Mutating an antibody against a DUF1059 protein

The target was a DUF1059 domain-containing protein from Acidobacteriota: MLCFMRRFTMARVLYCNDLVPGCTFEARGDSDEEILAEFADHVSTAHGMANISDGVMEMVCKAIHEEVRVRSRAAGA

The starting antibody Fv had a heavy chain (HC) and a light chain (LC), each numbered sequentially: VH: QVQLQQSGAELVRPGTSVKVSCKASGYTSVLEYIEWIKQRPGQGLEWIGVILLSSGFTNYNEKFRVKATLTADKSSSTAYMQLSSLTSDDSAVYFCARDDYHYWGQGTLVTVSA VL: DIVMTQAAPSVPVTPGESVSISCRSSKSYLNIYGYDLIFWFLQRPGQSPQVLIYRASQRASGVPDRFSGSGSGTAFTLRISRVEAEDVGVYYCMQSTQFPYTFGSGTRLEIK

Here is the predicted structure of the unmutated complex.
């Protein structure tokens, strides 16, 4: 699972919009488990889904993107 | 309570396309999905792929990625599978399923004959 | 792809006896929460498959307790105690931990 080399921390993000068009929620974290926990809480409160089945969970995991955090680099000035 | 009703049997010629439907009733989840499974006569089961009805998000078995196209109409809770460039190897019963396979459609027989 | 192997293509059984059906996976994977995502299905003649067991050992709703699943890692077993005539059909195992999901080749249960 270790896929980054140097310089950047490989953060992960899940866009709710990719699964529920029109929803602007994003879940971010350092692990898929953290992102899934944030997403589960979001869909429970915003979309009325009290539980996520195993099938939905596997699909959500496949929708998670890796994100390169370039803008957080310090400017020289 | 959830029921999956599939479209009727198809008798088609090689080289043509066919579109099978799977309509869900009792659908209430924002993250509803349909999986498709192939069974050739007297043979086992093969997973084709899955589609999320809300967004059209899909994942395919690479074996079927060119053969099958999954689409959905979320307003009617209907998933579709189009099979292209049909050959005799495509003759099978095609099932849809959802909710960790707790619900299955009745199957759609596709027969490809010269 | 994960290969699911059911070594026995058929198993004869006398009603009232118990039987075990084996399934092995080519890899051992757990989902993010540490479950073996292994299913067992029964397909009766002329019918759609029905789920009997999910997560290797959990019975689906409405499935009698004479059906039980066990195993972990790469080796899984479906046990049917006190077999009844209605249990005739083909039993499939399936993994859903990694796309593409894959089925075993099936084991036919036949009443002697």
């Amino acid at each position: 699972m270790l896929c980054f080399m140097r310089r950047f921390t490989m953060a992960r993000v899940l866009y709710c919009n990719d699964l529920v068009p029109g929803c602007t929620f994003e879940a971010r974290g350092d692990s898929d488990e953290e992102i899934l926990a944030e997403f589960a809480d979001h869909v429970s409160t915003a979309h009325g889904m009290a539980n996520i089945s195993d099938g939905v969970m596997e699909m959500v995991c496949k929708a998670i993107h890796e994100e390169v955090r370039v803008r957080s680099r310090a400017a020289g000035a | 309570q959830v029921q999956l009703q599939q479209s009727g049997a198809e008798l088609v010629r090689p080289g043509t396309s066919v579109k099978v439907s799977c309509k869900a009733s009792g659908y209430t989840s924002v993250l509803e999905y349909i999986e498709w499974i192939k069974q050739r006569p007297g043979q086992g089961l093969e997973w084709i792929g899955v589609i999320l009805l809300s967004s059209g998000f899909t994942n395919y078995n690479e074996k079927f990625r060119v053969k099958a196209t999954l689409t959905a109409d979320k307003s009617s809770s209907t998933a579709y599978m189009q099979l292209s460039s049909l050959t005799s190897d495509d003759s099978a019963v095609y099932f849809c399923a959802r909710d960790d396979y707790h619900y299955w459609g009745q199957g759609t027989l596709v027969t490809v004959s010269a | 792809d994960i290969v699911m192997t059911q070594a026995a293509p058929s198993v004869p059984v006398t009603p009232g006896e118990s039987v075990s059906i084996s399934c092995r996976s080519s890899k051992s994977y757990l989902n993010i929460y540490g479950y073996d995502l292994i299913f067992w299905f029964l397909q009766r003649p002329g019918q759609s498959p029905q789920v009997l067991i999910y997560r290797a050992s959990q019975r689906a709703s409405g499935v009698p307790d004479r059906f039980s699943g066990s195993g972990s890692g790469t080796a899984f077993t479906l046990r049917i105690s006190r077999v009844e005539a209605e249990d005739v059909g083909v039993y499939y195992c399936m993994q859903s931990t990694q796309f593409p999901y894959t089925f075993g080749s099936g084991t036919r249960l036949e009443i002697k």

Nothing was measured in the lab, so every structure and every effect on binding here is a model's prediction.

1. The first variant carried LC Y33R in CDR-L1, where the tyrosine rested against target Met57. Predicted binding was stronger, and this became the baseline. The arginine kept the Met57 contact, and neighboring LC Ile32 now touched that methionine too. Arginine's long stem can pack against nonpolar groups, and its charge may have suited an acidic surface that included target Glu33.

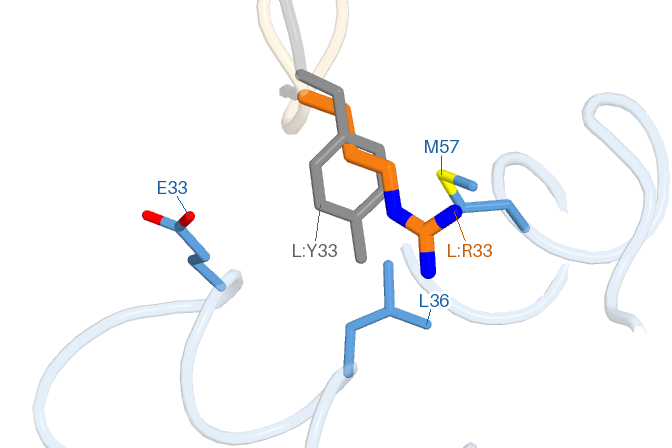
LC Y33R with target Glu33, Leu36 and Met57, showing the old side chain in gray, the new one in orange and the target's residues in blue. In every panel, a dashed line is a polar contact in that particular model; the text goes by what most predictions agree on, which may be fewer bonds.

2. HC S54W replaced a CDR-H2 serine that hydrogen-bonded to the backbone of target Leu19. The mutation was predicted to diminish binding and was dropped. Tryptophan lost the bond and only grazed target Pro21, while LC Ile32 let go of target Met57. The large ring probably found no useful place to sit beside this target loop.

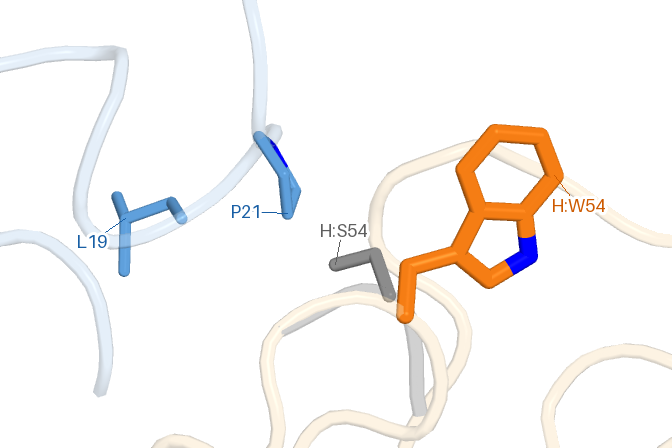
HC S54W beside target Leu19 and Pro21.

3. LC Y54F removed the hydroxyl from a framework tyrosine that had no stable contact with the target. Predicted binding was weaker, so the baseline stood. The antibody shifted, placing the phenylalanine against target Asn51. LC Arg33 gained a salt bridge to target Asp41, but HC Leu31 lost target Phe39 and Val56. That lost hydrophobic packing may have outweighed the gains.

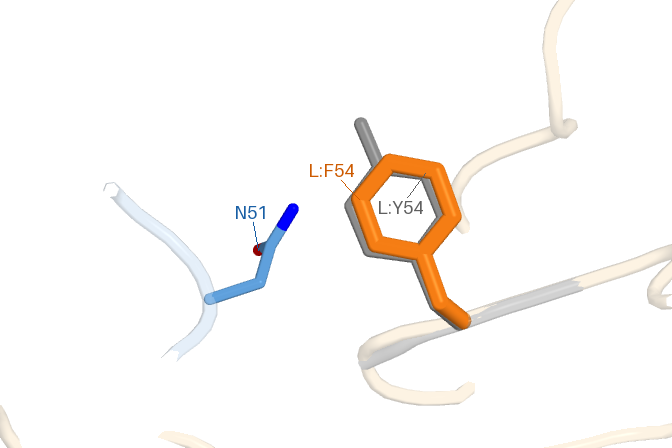
LC Y54F near target Asn51, with the old binder overlaid on the new pose.

4. In CDR-L3, LC S96N enlarged a serine that lightly brushed target Glu58. This was predicted to be damaging, and the serine stayed. Asparagine hydrogen-bonded to target Ser53 in a shifted pose, in which HC Val30 lost target Val20 and His47, and HC Leu31 lost target Phe39. Again, new contacts seemed to come at the expense of CDR-H1 packing.

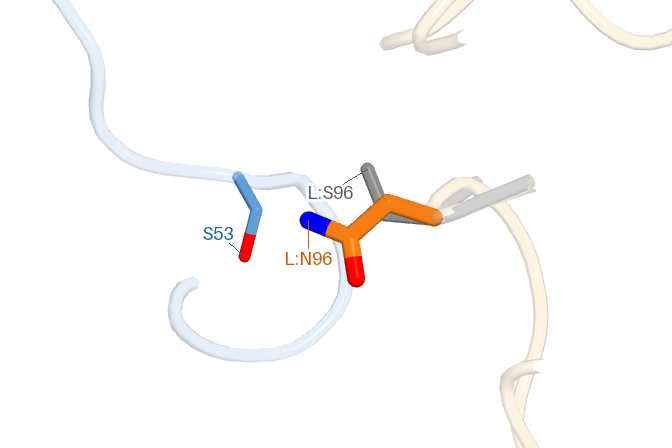
LC S96N near target Ser53, with the old binder overlaid on the new pose.

5. LC L37V shortened a CDR-L1 leucine that lay against target Asp54 and Glu58. It was predicted to boost binding and joined LC Y33R in the baseline. Valine only skimmed Asp54, and LC Phe99 traded target Lys62 for Glu58. A smaller hydrophobic group may have crowded the two acidic side chains less.

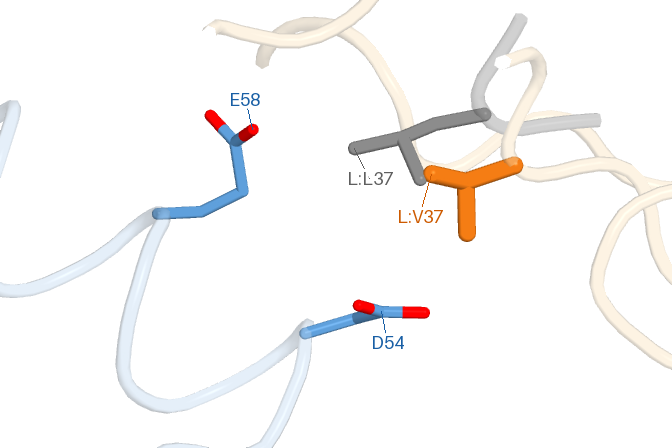
LC L37V with target Asp54 and Glu58.

6. HC L31Y altered the CDR-H1 leucine nestled among target Leu19, Val20, Phe39, Met49 and Val56. Predicted binding was far weaker, and the variant was discarded. The model could not place the antibody reliably, so there were no new contacts to interpret. Tyrosine was plausibly too large and too polar at its tip for this hydrophobic pocket.

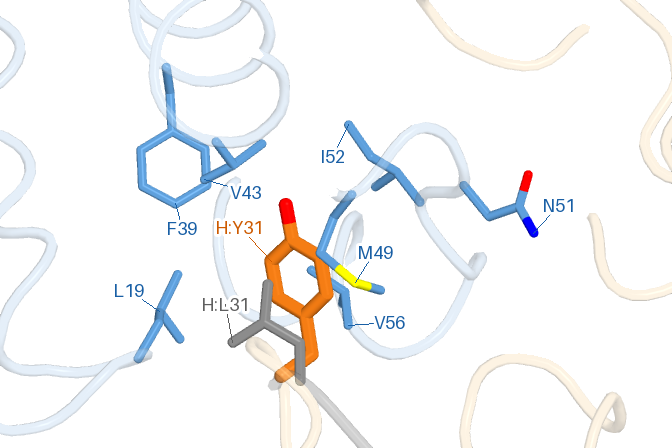
HC L31Y with target residues including Leu19, Phe39, Met49 and Val56.

7. The next variant combined LC R33F + S96G + Q98R. The arginine had contacted target Met57, the serine had grazed target Glu58, and the CDR-L3 glutamine had no consistent partner. Together they were predicted to be very damaging, and the baseline held. Phenylalanine kept Met57, glycine made no lasting contact, and LC Arg98 reached target Leu2 and Phe4. Elsewhere, HC Tyr33 lost target Gly55 and LC Ile32 lost target Cys61. Removing the CDR-L1 charge or loosening CDR-L3 with glycine could have been responsible, but neither was tested alone.

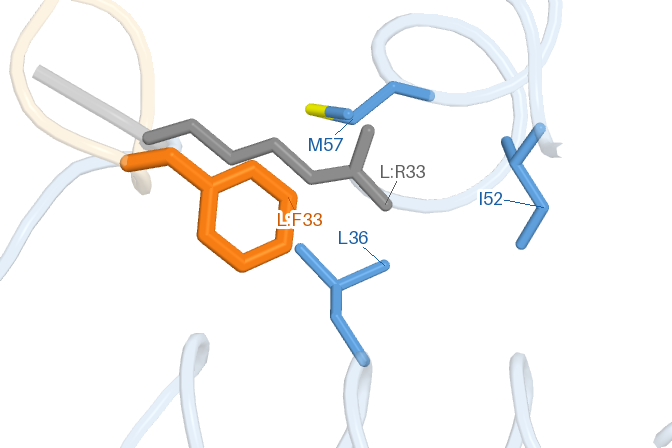
LC R33F with target Leu36, Ile52 and Met57.

8. HC S29D + HC Y101K + LC Q98R changed a CDR-H1 serine that just reached target Met49, along with CDR-H3 and CDR-L3 residues that lacked stable target contacts. The combination was predicted to be advantageous, and all three mutations entered the baseline. HC Asp29 settled against Met49, HC Lys101 found no steady partner, and LC Arg98 brushed target Glu58. HC Phe57 and LC Phe99 both gained contact with target Met59. Closer packing there may have helped, although the same gains appeared in variant 7, and no single mutation could be credited.

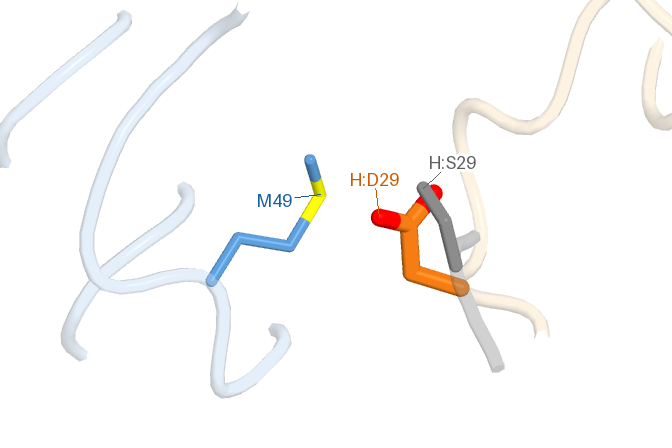
HC S29D beside target Met49.

9. LC L30R put a positive charge in place of a CDR-L1 leucine with no regular target contact. Predicted binding was about the same, and the leucine was retained. The arginine did not engage the target either. LC Arg33 gained a salt bridge to target Asp54, while LC Tyr35 lost its hydrogen bond there, and HC Tyr33 and HC Leu52 lost target Met59. These changes may have canceled out.

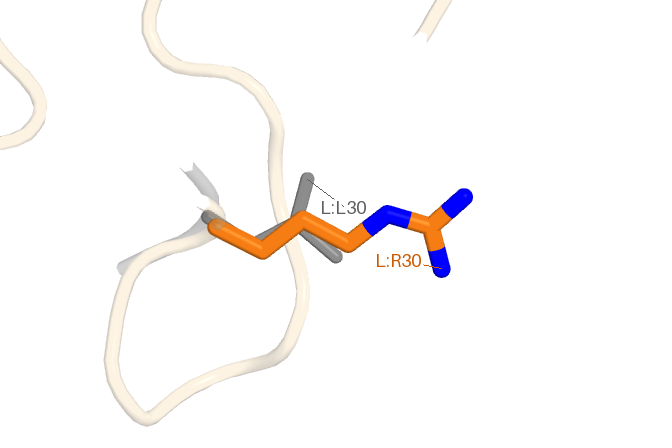
LC L30R, with no target residue close enough to be drawn.

10. HC D100Q neutralized a CDR-H3 aspartate that hydrogen-bonded to the backbone of target Asp54 and Gly55, close to the negative charge of Asp54. It was predicted to be tolerated without a clear gain, leaving the baseline unchanged. Glutamine kept the Asp54 bond and leaned on target Ser53, but lost the Gly55 bond. Relief from repulsion perhaps balanced that loss.

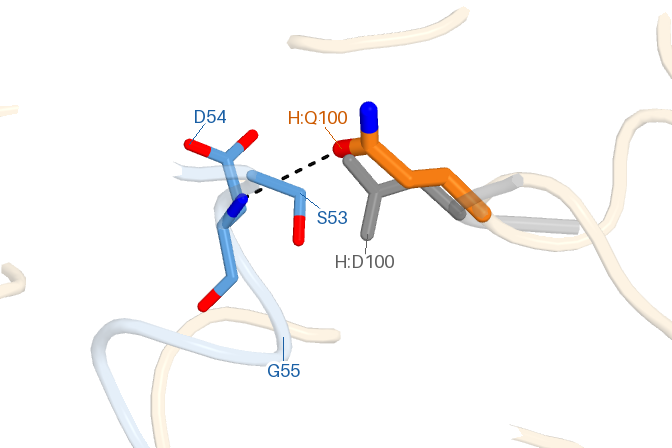
HC D100Q with target Ser53, Asp54 and Gly55.

11. HC S54A removed the hydroxyl that bonded to the backbone of target Leu19. Predicted binding hardly changed, and the mutation was not carried forward. Alanine made only glancing contact with target Leu19 and Pro21. The hydrogen bond therefore looked dispensable, which suggested that bulk had been the trouble with tryptophan in variant 2.

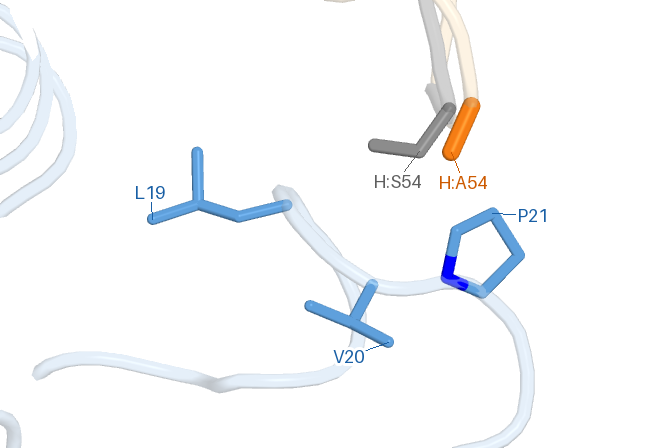
HC S54A beside target Leu19, Val20 and Pro21.

12. LC R55S replaced the CDR-L2 arginine that formed a salt bridge with target Asp54. The swap was predicted to diminish binding, so the arginine remained. Serine scarcely reached Asp54, which instead took a hydrogen bond from LC Asn31 and a salt bridge from LC Arg33. These substitutes apparently could not make up for the original bridge and for packing lost at target Asp32, Met57 and Met59.

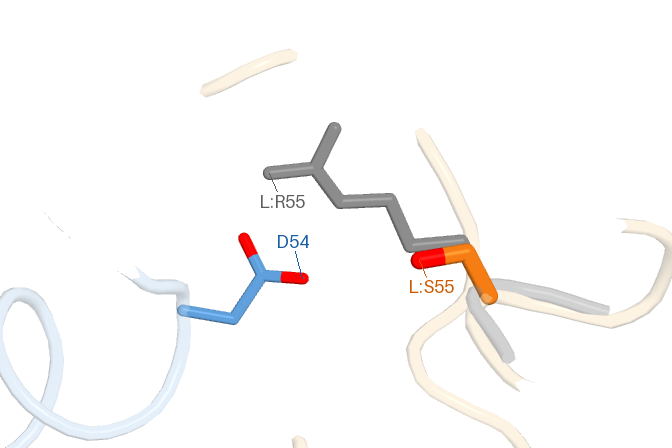
LC R55S with target Asp54.

13. HC S54A + HC H102K + LC Q58N again changed the serine bonded to target Leu19, this time alongside CDR-H3 and CDR-L2 residues with no persistent target contacts. The set was predicted to be roughly neutral and was not adopted. Alanine again brushed target Leu19 and Pro21, while the lysine and asparagine found no stable partners, consistent with a largely undisturbed interface.

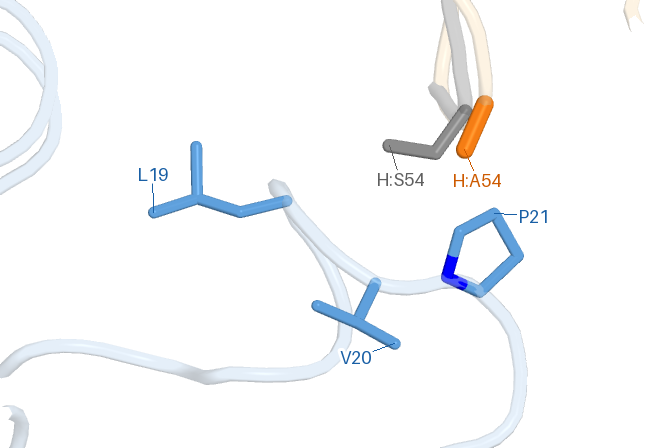
HC S54A in the combined variant, with target Leu19, Val20 and Pro21.

14. HC L31W + L52F + S55I enlarged three interface residues. HC Leu31 had filled the pocket around target Phe39. In CDR-H2, HC Leu52 had touched target Leu19 and Met59, and HC Ser55 had bonded to the backbone of target Asp18 while contacting Leu19 and Pro21. Predicted binding was much weaker, and the set was rejected. No trustworthy pose emerged. Overcrowding was a likely cause, though this variant could not separate the three effects.

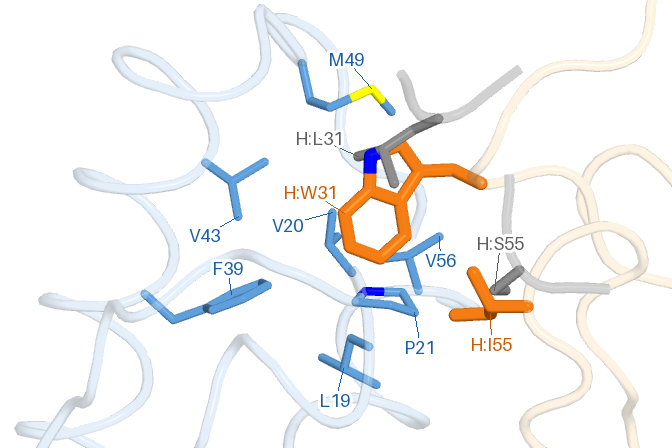
HC L31W and HC S55I with target residues including Leu19, Pro21, Phe39 and Met49.

15. HC L52F alone changed the leucine spanning target Leu19 and Met59. It was predicted to diminish binding sharply, and the baseline stayed. Phenylalanine still touched both residues, but HC Ser54 lost its backbone bond and HC Phe57 lost target Met59 and Lys62. The rigid ring probably disturbed its CDR-H2 neighbors, and could have contributed to the result of variant 14.

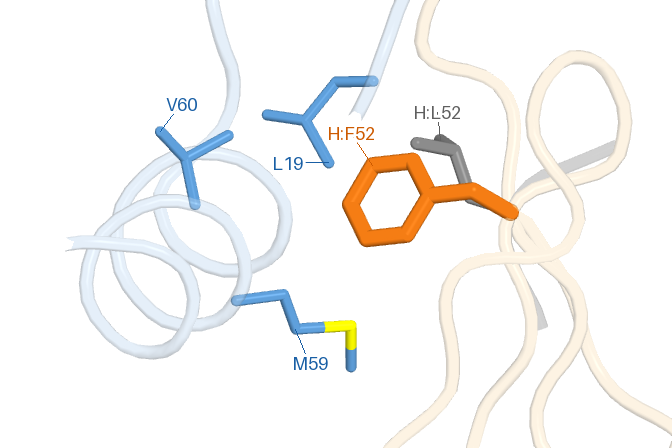
HC L52F with target Leu19, Met59 and Val60.

16. HC L31T put a smaller, polar residue where leucine contacted target Leu19, Val20, Phe39, Met49 and Val56. Predicted binding was weaker, so the leucine was kept. Threonine held only Met49 and Val56, and HC Asp29 lost target Met49. It appeared to underfill the pocket that the aromatic residues had probably overfilled.

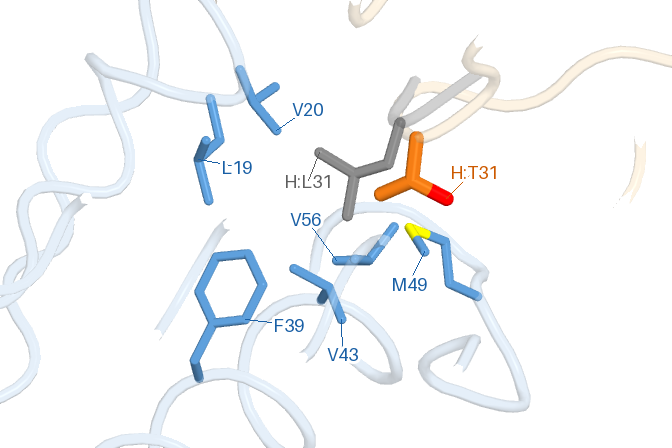
HC L31T with target Leu19, Val20, Phe39, Val43, Met49 and Val56.

The best design overall was variant 8, carrying HC S29D + Y101K and LC Y33R + L37V + Q98R. Its predicted binding was far stronger than that of the starting antibody, although confidence in its modelled interface was only moderate.

Its sequence was: VH: QVQLQQSGAELVRPGTSVKVSCKASGYTDVLEYIEWIKQRPGQGLEWIGVILLSSGFTNYNEKFRVKATLTADKSSSTAYMQLSSLTSDDSAVYFCARDDKHYWGQGTLVTVSA VL: DIVMTQAAPSVPVTPGESVSISCRSSKSYLNIRGYDVIFWFLQRPGQSPQVLIYRASQRASGVPDRFSGSGSGTAFTLRISRVEAEDVGVYYCMQSTRFPYTFGSGTRLEIK

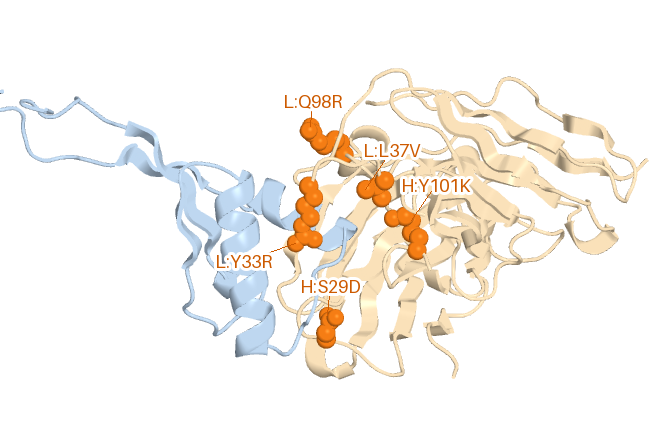
The final complex, with the target in pale blue, the binder in pale orange and the side chains that differ from the start as orange spheres.

Against this target, the predictions favored a closely fitted hydrophobic core on the heavy chain. Leucine suited HC 31, in the pocket formed by target Leu19, Val20, Phe39, Met49 and Val56. It also suited HC 52, where it packed around target Met59 together with HC Tyr33, HC Val50, HC Phe57 and LC Phe99. Some hydrogen-bonding positions were more forgiving: HC 54 accepted alanine, and HC 100 accepted glutamine.

On the light chain, the predictions favored arginine at LC 55 to pair with target Asp54, arginine at LC 33 against target Met57, and a compact valine at LC 37. HC Asp29, HC Lys101 and LC Arg98 were supported only as a group. The changes to avoid were aromatic rings at HC 31 or HC 52, a small polar residue at HC 31, great bulk at HC 54, and mutations such as LC Y54F and LC S96N that shifted the pose and cost CDR-H1 its hydrophobic contacts.